# Designing a nanobody against the YcgL domain-containing protein KDG50_06495

Target, KDG50_06495 from Gammaproteobacteria: MKCWIYRSRPKPGLYVYLAEPEGFGAMPAELRGYVGSLELAMELELSPGRKLAREDIERVRENLADHGFHIQLPPRDDVHDDPTSPA

Starting nanobody, numbered sequentially along the chain: EVQLVESGGGLVQPGGSLRLSCAASGFTFLLYDMSWVRQAPGKGLEWIGRINIAGTIKYNPSLKSLVTISRDNSKNTLYLQMNSLRAEDTATYYCAKHIPMGPGSEGGFAGIDYWGQGTTVTVSS

Predicted starting complex, target first:
Amino acid sequence: MKCWIYRSRPKPGLYVYLAEPEGFGAMPAELRGYVGSLELAMELELSPGRKLAREDIERVRENLADHGFHIQLPPRDDVHDDPTSPA
Amino acid sequence: EVQLVESGGGLVQPGGSLRLSCAASGFTFLLYDMSWVRQAPGKGLEWIGRINIAGTIKYNPSLKSLVTISRDNSKNTLYLQMNSLRAEDTATYYCAKHIPMGPGSEGGFAGIDYWGQGTTVTVSS
């Protein structure tokens, strides 16, 4: 399956993977507003043997098949979402 | 600081309906999957369902006909609508936050990192 990877200009490190070129309508409107203007970074073939540097390819393929997009968030080095922490 | 505060619990008659709310703060709500979980007195946790950032909902199959999950990202609020309530639906109901783009499993507790304190629902005649 082929995908189109977009970089968010206002959110450095945020990437949007789309199942269709310019298929931004797959995202809910509030998410589209959050990610802001997107610029195409690359086109990529997601073949079963391909490895991604920072993402799980199978999770990306599932999201693209299910709803047409996948969001890669920036790394959060010092933020820890520990389930044992009190709210 | 992540906070999840459930409300809307109380006493309801069998066959009744109730809507629970979960007010979320301390994180960008629209970027995270959210779940409802419940625990009946003296029982283990039972996962109710999960709503993802696309708005798609996965329900526990045994509860699917009784509940509807929704979210309002403009209000940072998660909702649980329950209908046709029975005595066995008496439980404490918890709101839960998942880690970002967490495990691909569509069911259960995988990836939950924060919980609310819960709101109690009692179904009694």
């Amino acid at each position: 399956m082929k995908c189109w990877i977009y970089r968010s200009r206002p959110k450095p490190g945020l990437y949007v993977y789309l199942a269709e070129p310019e298929g931004f309508g797959a995202m809910p409107a509030e998410l589209r507003g959050y990610v802001g203007s997107l610029e195409l970074a690359m086109e990529l073939e997601l073949s079963p043997g391909r490895k991604l540097a920072r993402e799980d390819i199978e999770r990306v393929r599932e999201n693209l098949a299910d709803h047409g997009f996948h969001i890669q968030l920036p790394p959060r080095d010092d933020v820890h979402d520990d389930p044992t922490s009190p709210a | 600081e992540v906070q999840l505060v459930e409300s809307g619990g109380g006493l309801v008659q069998p066959g009744g309906s109730l809507r629970l709310s979960c007010a979320a703060s301390g994180f960008t709500f629209l970027l995270y999957d959210m779940s409802w979980v419940r625990q009946a007195p003296g029982k283990g946790l039972e996962w109710i369902g999960r709503i993802n950032i696309a708005g798609t909902i996965k329900y526990n199959p045994s509860l699917k006909s009784l509940v509807t999950i929704s979210r309002d990202n403009s209000k940072n609020t998660l909702y649980l609508q329950m209908n046709s309530l029975r005595a066995e639906d008496t439980a404490t109901y918890y709101c839960a936050k998942h880690i970002p783009m967490g495990p691909g499993s569509e069911g259960g507790f995988a990836g939950i990192d924060y919980w609310g304190q819960g709101t109690t629902v009692t179904v009694s005649s």

All structures and binding outcomes here come from computed models of the complex, not from measurements.

## CDR1 and CDR2, with accompanying CDR3 positions

Round 1. How does predicted affinity respond to T28Y in the binder's CDR1?

Result: Predicted affinity falls. Binder T28 rests against target Y34, whereas the tyrosine variant cannot be placed reliably on the target. A large ring may not fit where the small threonine does. The starting design stays.

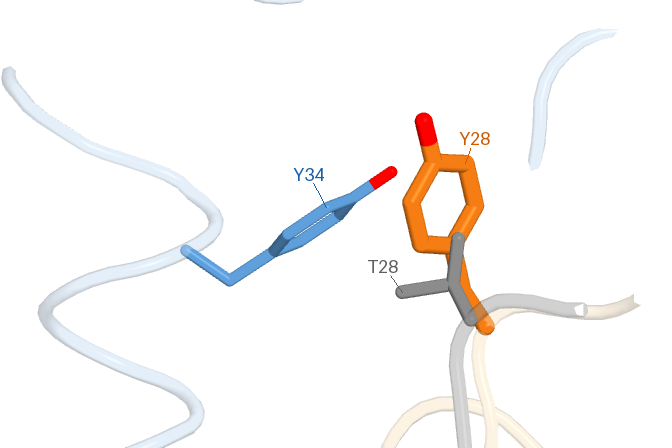
T28Y beside target Y34, with the old side chain in gray, the new one in orange and the target in blue. These views use one predicted model apiece and draw its polar contacts as dashes; the text goes by what most predictions agree on, which may be fewer bonds.

Round 2. Is the I53V/D113K variant predicted to bind more strongly?

Result: No, its predicted binding is comparable, and it is not kept. In CDR2, I53 lies against target strand residues F69 and I71, while the shorter valine reaches only F69. In CDR3, D113 grazes target P83, and lysine finds no lasting partner. The binder shifts without a net gain.

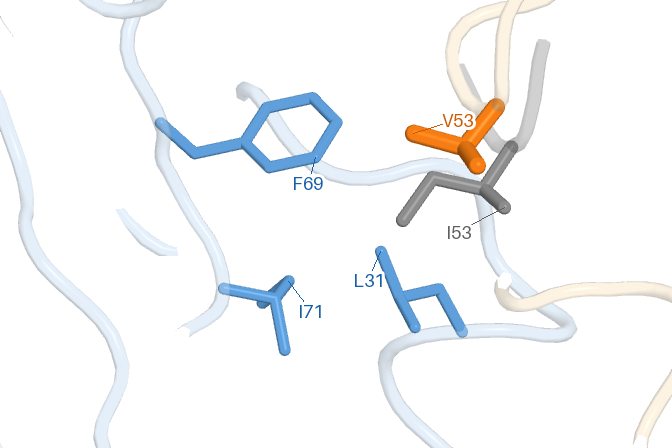
I53V with target L31, F69 and I71.

Round 3. Will the target be bound less tightly after A54V/G104S?

Result: No, about equally tightly in the prediction. Valine in CDR2 keeps the alanine's contacts with target H67 and F69 and adds P28. In CDR3, serine hydrogen-bonds to target D66, where glycine has no stable contact. The pose also moves, perhaps offsetting these additions, and neither change is kept.

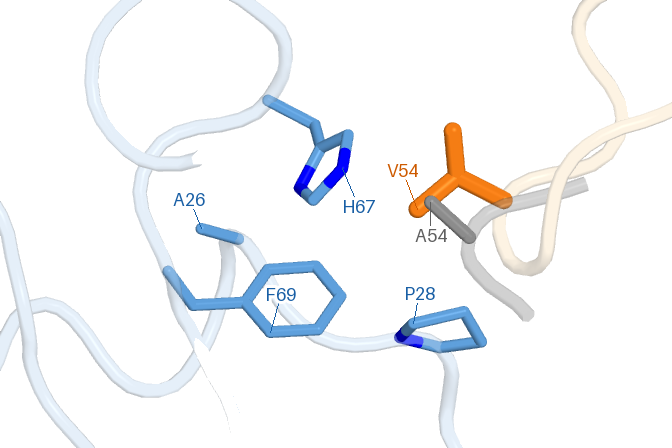
A54V among target A26, P28, H67 and F69.

Round 4. What happens to predicted affinity with I99L in CDR3?

Result: Predicted affinity holds steady. Binder I99 only brushes target D81, and leucine, in a shifted pose, has no consistent partner. Neither hydrophobic side chain seems to contribute much to the interface, and I99 stays.

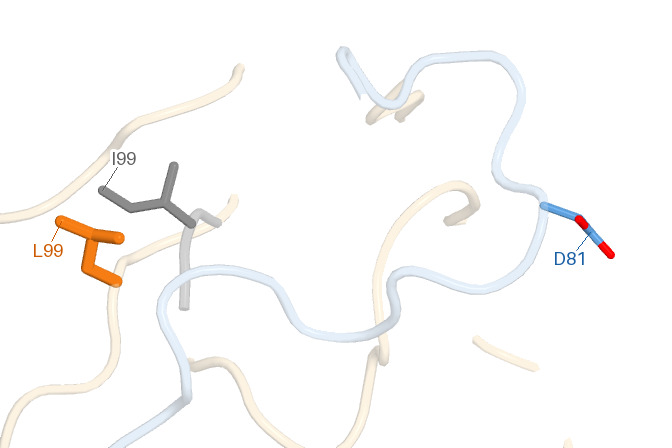
I99L near target D81.

Round 5. Does L30I/Y114W give stronger predicted binding?

Result: No, it appears comparable in the model. Like leucine, isoleucine at CDR1 position 30 sits against target L31 and Y34, suggesting that either shape suits this hydrophobic helix surface. Neither residue at CDR3 position 114 engages the target steadily. Binder S105 gains a hydrogen bond to target E62, but the variant is not carried forward.

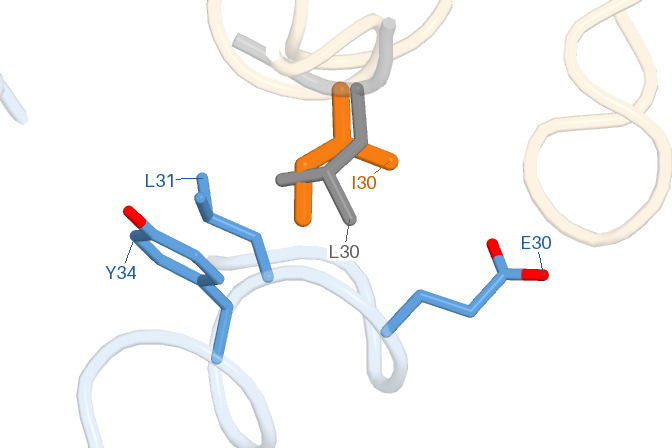
L30I against target E30, L31 and Y34.

Round 6. Is a looser hold on the target expected after L30W/P103G?

Result: Yes, the predicted hold is looser. Beforehand, binder L30 meets target L31 and Y34, and P103 in CDR3 skims target R59. The variant has no dependable pose and is dropped. Tryptophan may be too bulky for the helix surface, though this round does not separate the changes.

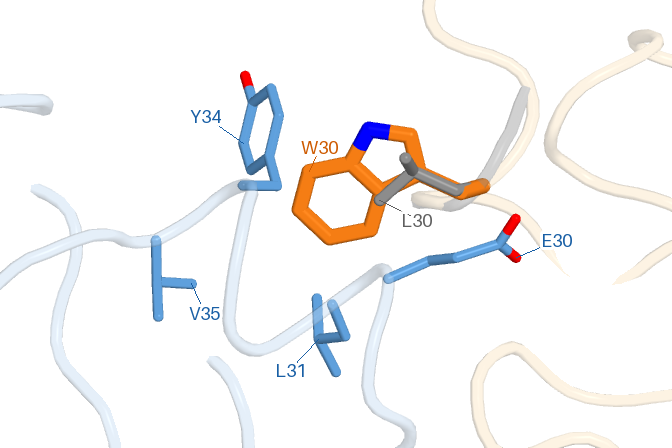
L30W laid onto the earlier design's pose, with target E30, L31, Y34 and V35.

Round 7. How does L30Y/Y114M affect predicted affinity?

Result: Predicted affinity falls. The packing of binder L30 against target L31 and Y34 gives way to an uncertain placement of the whole nanobody. Since binder Y114 has no lasting target contact, the aromatic ring at position 30 is the likelier cause, although it is never tested alone. The starting design remains the best design so far.

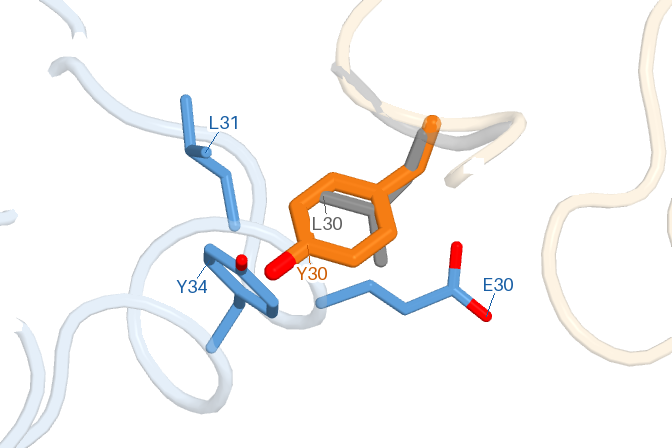
L30Y superimposed on the earlier design's pose, with target E30, L31 and Y34.

## CDR3 and CDR2 along the target's R59–H67 helix and adjoining strand

Round 8. Is the P100D variant predicted to bind more strongly?

Result: Yes, it is predicted to bind more strongly and becomes the best design so far. Proline in CDR3 lies against target L73, whereas aspartate forms a salt bridge with target R59. The pose shifts, bringing binder M101 against target N63 and F69, and binder P103 against target R59. The benefit could come from the charge pair, from releasing proline's backbone constraint, or from both.

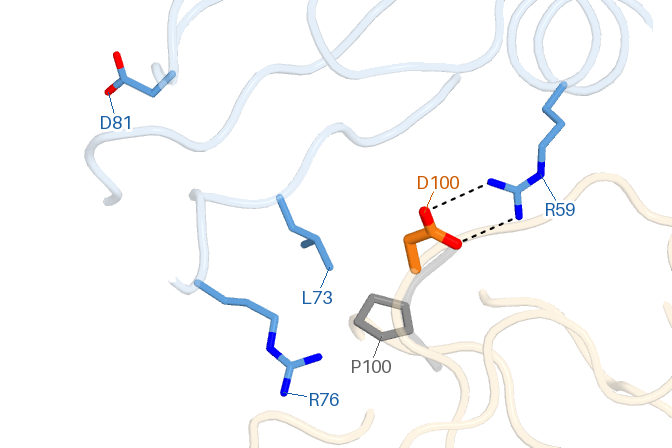
P100D with target R59, L73, R76 and D81.

Round 9. Will the target be bound less tightly after S105G in CDR3?

Result: Yes, less tightly according to the model. Binder S105 hydrogen-bonds to target E62 through both backbone and side chain, while glycine merely grazes target D66. Binder M101 trades target H70 for H67, and framework N73 gains a hydrogen bond to target E30. Serine probably helps fasten the loop to the helix, and it is retained.

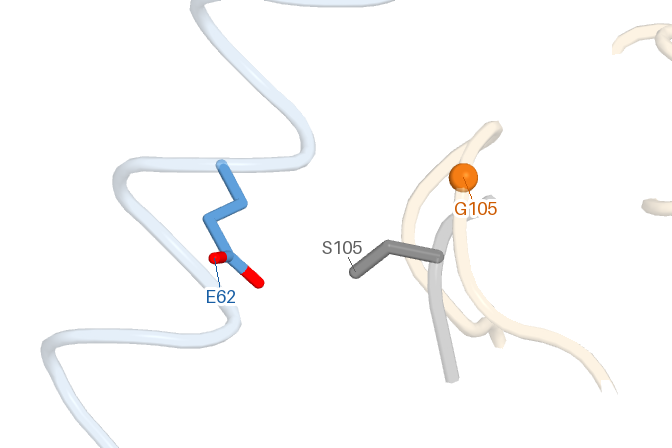
S105G beside target E62.

Round 10. What does D100N/D113F do to predicted affinity?

Result: Predicted affinity falls sharply. These CDR3 changes remove the salt bridges from binder D100 to target R59 and from binder D113 to target R76, and no reliable pose emerges. Losing both charges may be too costly, or the phenylalanine may be disruptive. Neither change can be blamed alone, and both are discarded.

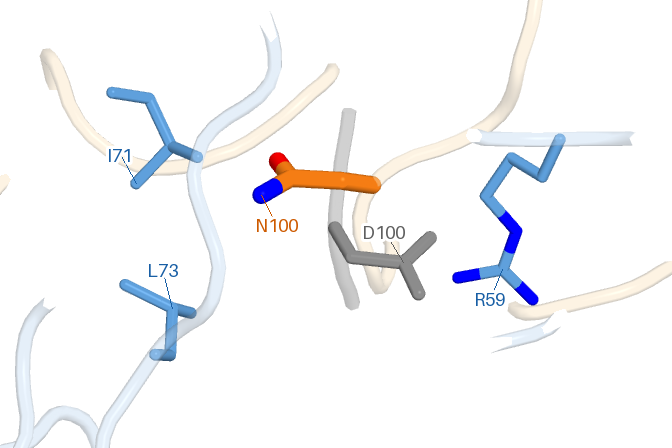
D100N with target R59, I71 and L73.

Round 11. Does I53T in CDR2 strengthen predicted binding?

Result: No, predicted binding weakens, so I53 stays. Isoleucine fits against target F69 and I71, but threonine only skims target P28 and F69. A small polar side chain probably covers this hydrophobic patch poorly. CDR3 also rearranges: binder M101 and G104 gain backbone hydrogen bonds to target N63 and D66, respectively, while binder P103 loses its packing with target R59 and binder S105 its bonds to target E62.

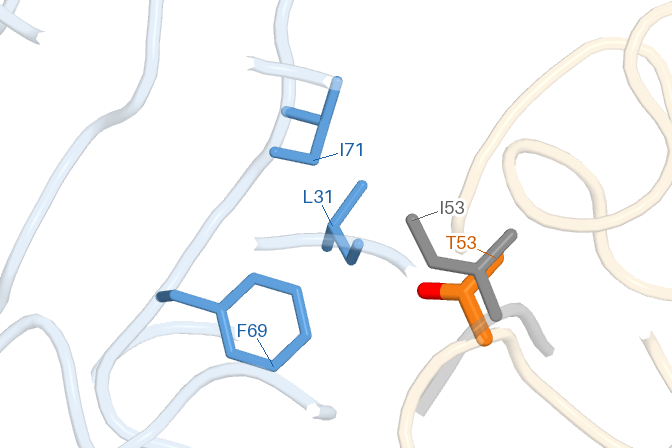
I53T with target L31, F69 and I71.

Round 12. Is the target expected to be held less tightly after P103G/G104D?

Result: No, more tightly in the prediction, and both CDR3 changes are carried forward. Binder P103 presses against target R59 and E62, which glycine only brushes. At position 104, glycine's faint contacts give way to an aspartate that lies against target D66 and H67, hydrogen-bonds to H67 and makes a backbone hydrogen bond to target E62.

This brings like charges together at target D66, though binder R50 no longer sits near the similarly charged target R59. Binder M101 loses its backbone bond to that arginine. The new bonds plausibly outweigh the costs, perhaps helped by glycine's flexibility, but the credit belongs to the pair.

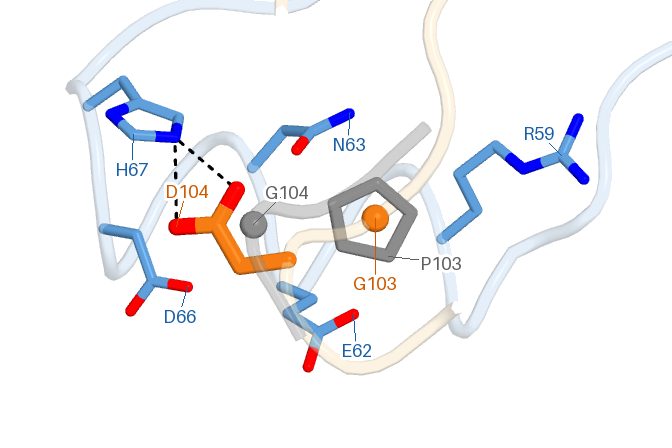
P103G/G104D along target R59, E62, N63, D66 and H67.

Round 13. How does predicted affinity respond to G102F in CDR3?

Result: Predicted affinity drops steeply, and the change is rejected. Glycine's backbone hydrogen bond to target N63 is replaced by one to target R59, and the ring settles against target N63, H67, F69 and H70. As the pose shifts, binder M101 leaves target N63, F69 and H70 for I71 and L73. Phenylalanine seems to displace methionine from a site that methionine fills better.

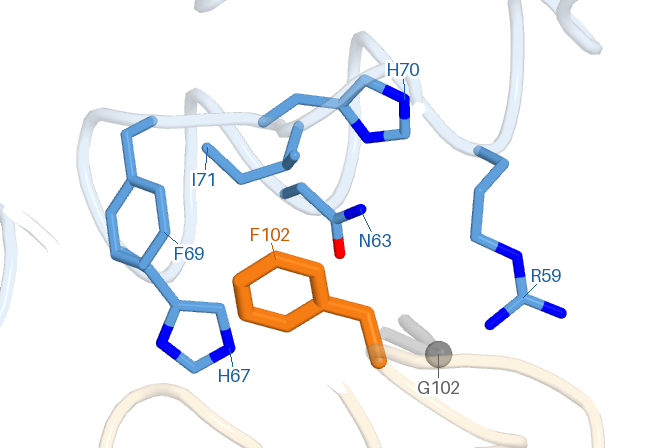
G102F among target R59, N63, H67, F69, H70 and I71.

Round 14. Is the T56S/G102L variant predicted to bind more strongly?

Result: Yes, modelled binding is stronger, making this the best design so far. In CDR2, serine touches target H67 more lightly than threonine does. Binder L102 preserves the backbone hydrogen bond to target N63, and framework N73 gains packing against target E30. Unlike phenylalanine, leucine apparently leaves binder M101 in place. The contacts do not clearly explain the gain or show which change supplies it.

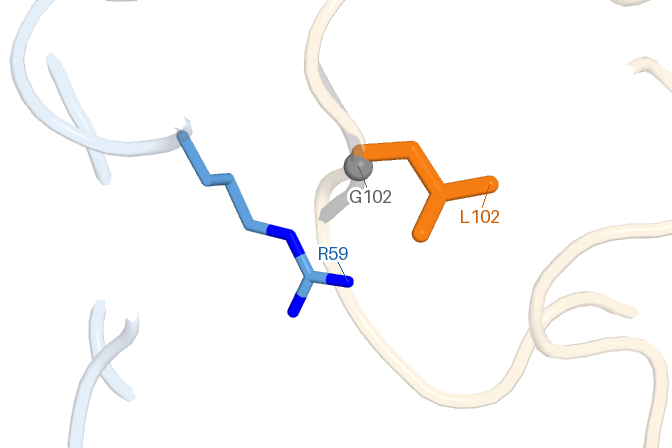
G102L near target R59.

Round 15. Will the target be bound less tightly after G103H in CDR3?

Result: Yes, less tightly by prediction, so G103 stays. Glycine skims target R59, E62 and N63, whereas histidine lies against E62, N63 and D66 and hydrogen-bonds to both acids. Binder M101 also reaches target I71, and binder D104 moves clear of target D66's charge. However, the backbone bonds from binder L102 to target N63 and from binder S105 to target E62 disappear, which may cost more than the new contacts supply.

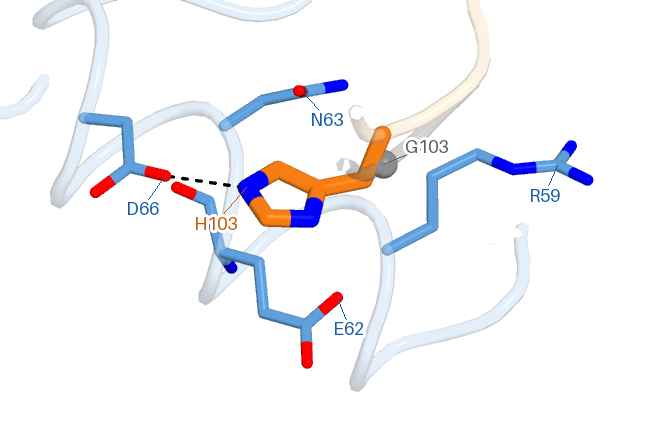
G103H with target R59, E62, N63 and D66.

Round 16. What happens to predicted affinity with D100G in CDR3?

Result: Predicted affinity rises, and the change is kept. Glycine gives up the salt bridge to target R59 and only grazes target L73. Elsewhere, binder L31 gains packing with target L14, and binder M101 with target H67. The salt bridge is thus dispensable in this design. Backbone freedom that lets neighbours settle could explain both this gain and the earlier one from replacing proline.

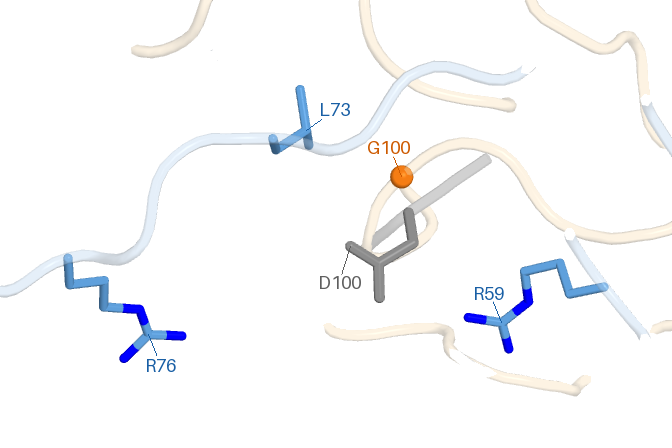
D100G with target R59, L73 and R76.

## CDR2 and CDR1 on the target's hydrophobic surface

Round 17. Does I53L in CDR2 give stronger predicted binding?

Result: No, predicted binding is far weaker, and I53 is retained. Isoleucine spans target F69 and I71, while leucine keeps only I71. The side chains are equal in size, so shape probably matters. Valine, which shares isoleucine's branching near the backbone and keeps the F69 contact, is tolerated alongside D113K in round 2.

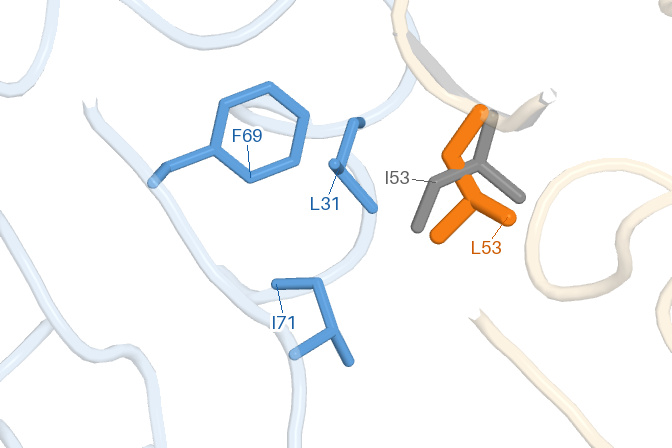
I53L with target L31, F69 and I71.

Round 18. Is a looser hold on the target expected after L31F/G103N?

Result: Yes, the predicted hold is much looser, and neither change is kept. In CDR1, binder L31 contacts target L14, Y34 and L73, and phenylalanine adds target L31 and V35. In CDR3, asparagine replaces glycine's light touch with packing against target R59 and E62 and hydrogen bonds to E62 and the E58 backbone. Binder D104 loses its hydrogen bond to target H67. Crowding at either site could be responsible.

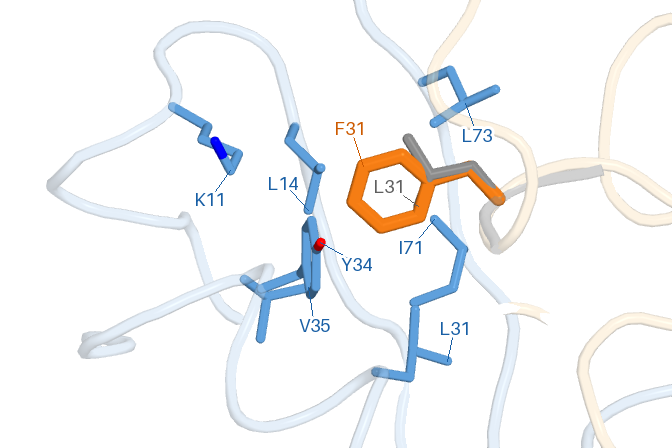
Binder L31F among target L14, L31, Y34, V35 and L73.

## The whole interface

The best design overall comes from round 16. It carries T56S/P100G/G102L/P103G/G104D and is predicted to bind far better than the starting nanobody, with a confidently modelled interface.

Final sequence: EVQLVESGGGLVQPGGSLRLSCAASGFTFLLYDMSWVRQAPGKGLEWIGRINIAGSIKYNPSLKSLVTISRDNSKNTLYLQMNSLRAEDTATYYCAKHIGMLGDSEGGFAGIDYWGQGTTVTVSS

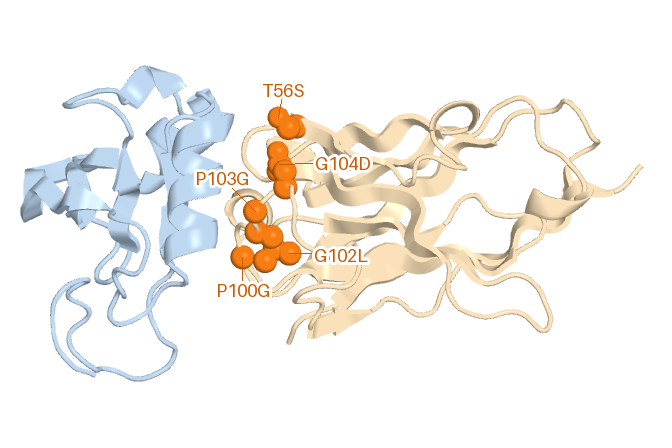
The final complex, with the target in pale blue, the binder in pale orange and the side chains that differ from the start as orange spheres.

On the target's hydrophobic surface, the predictions favor modestly sized side chains. Binder T28, L30 and L31 gather around target Y34, and binder L31 and Y32 cover target L73. Isoleucine appears acceptable at position 30, but every variant with an aromatic residue at 28, 30 or 31 fares worse, although only T28Y is tested alone. In CDR2, the models favor I53 across target F69 and I71 over threonine or leucine. Binder A54 adds packing against target H67 and F69, while binder N52 and N73 hydrogen-bond to target H67 and E30, respectively.

Along the target's polar helix, the predictions favor a pliable CDR3 held by hydrogen bonds. Glycines at 100 and 103 accompany a long, hydrophobic M101 lying against target N63, H67, F69 and H70. Binder L102 makes a backbone bond to target N63, D104 bonds to target E62 and H67, S105 bonds to target E62, and the acidic binder E106 pairs with target R59. The models argue against phenylalanine at 102, histidine at 103 and glycine at 105, and more broadly against adding contacts at the expense of M101's packing or the loop's existing hydrogen bonds.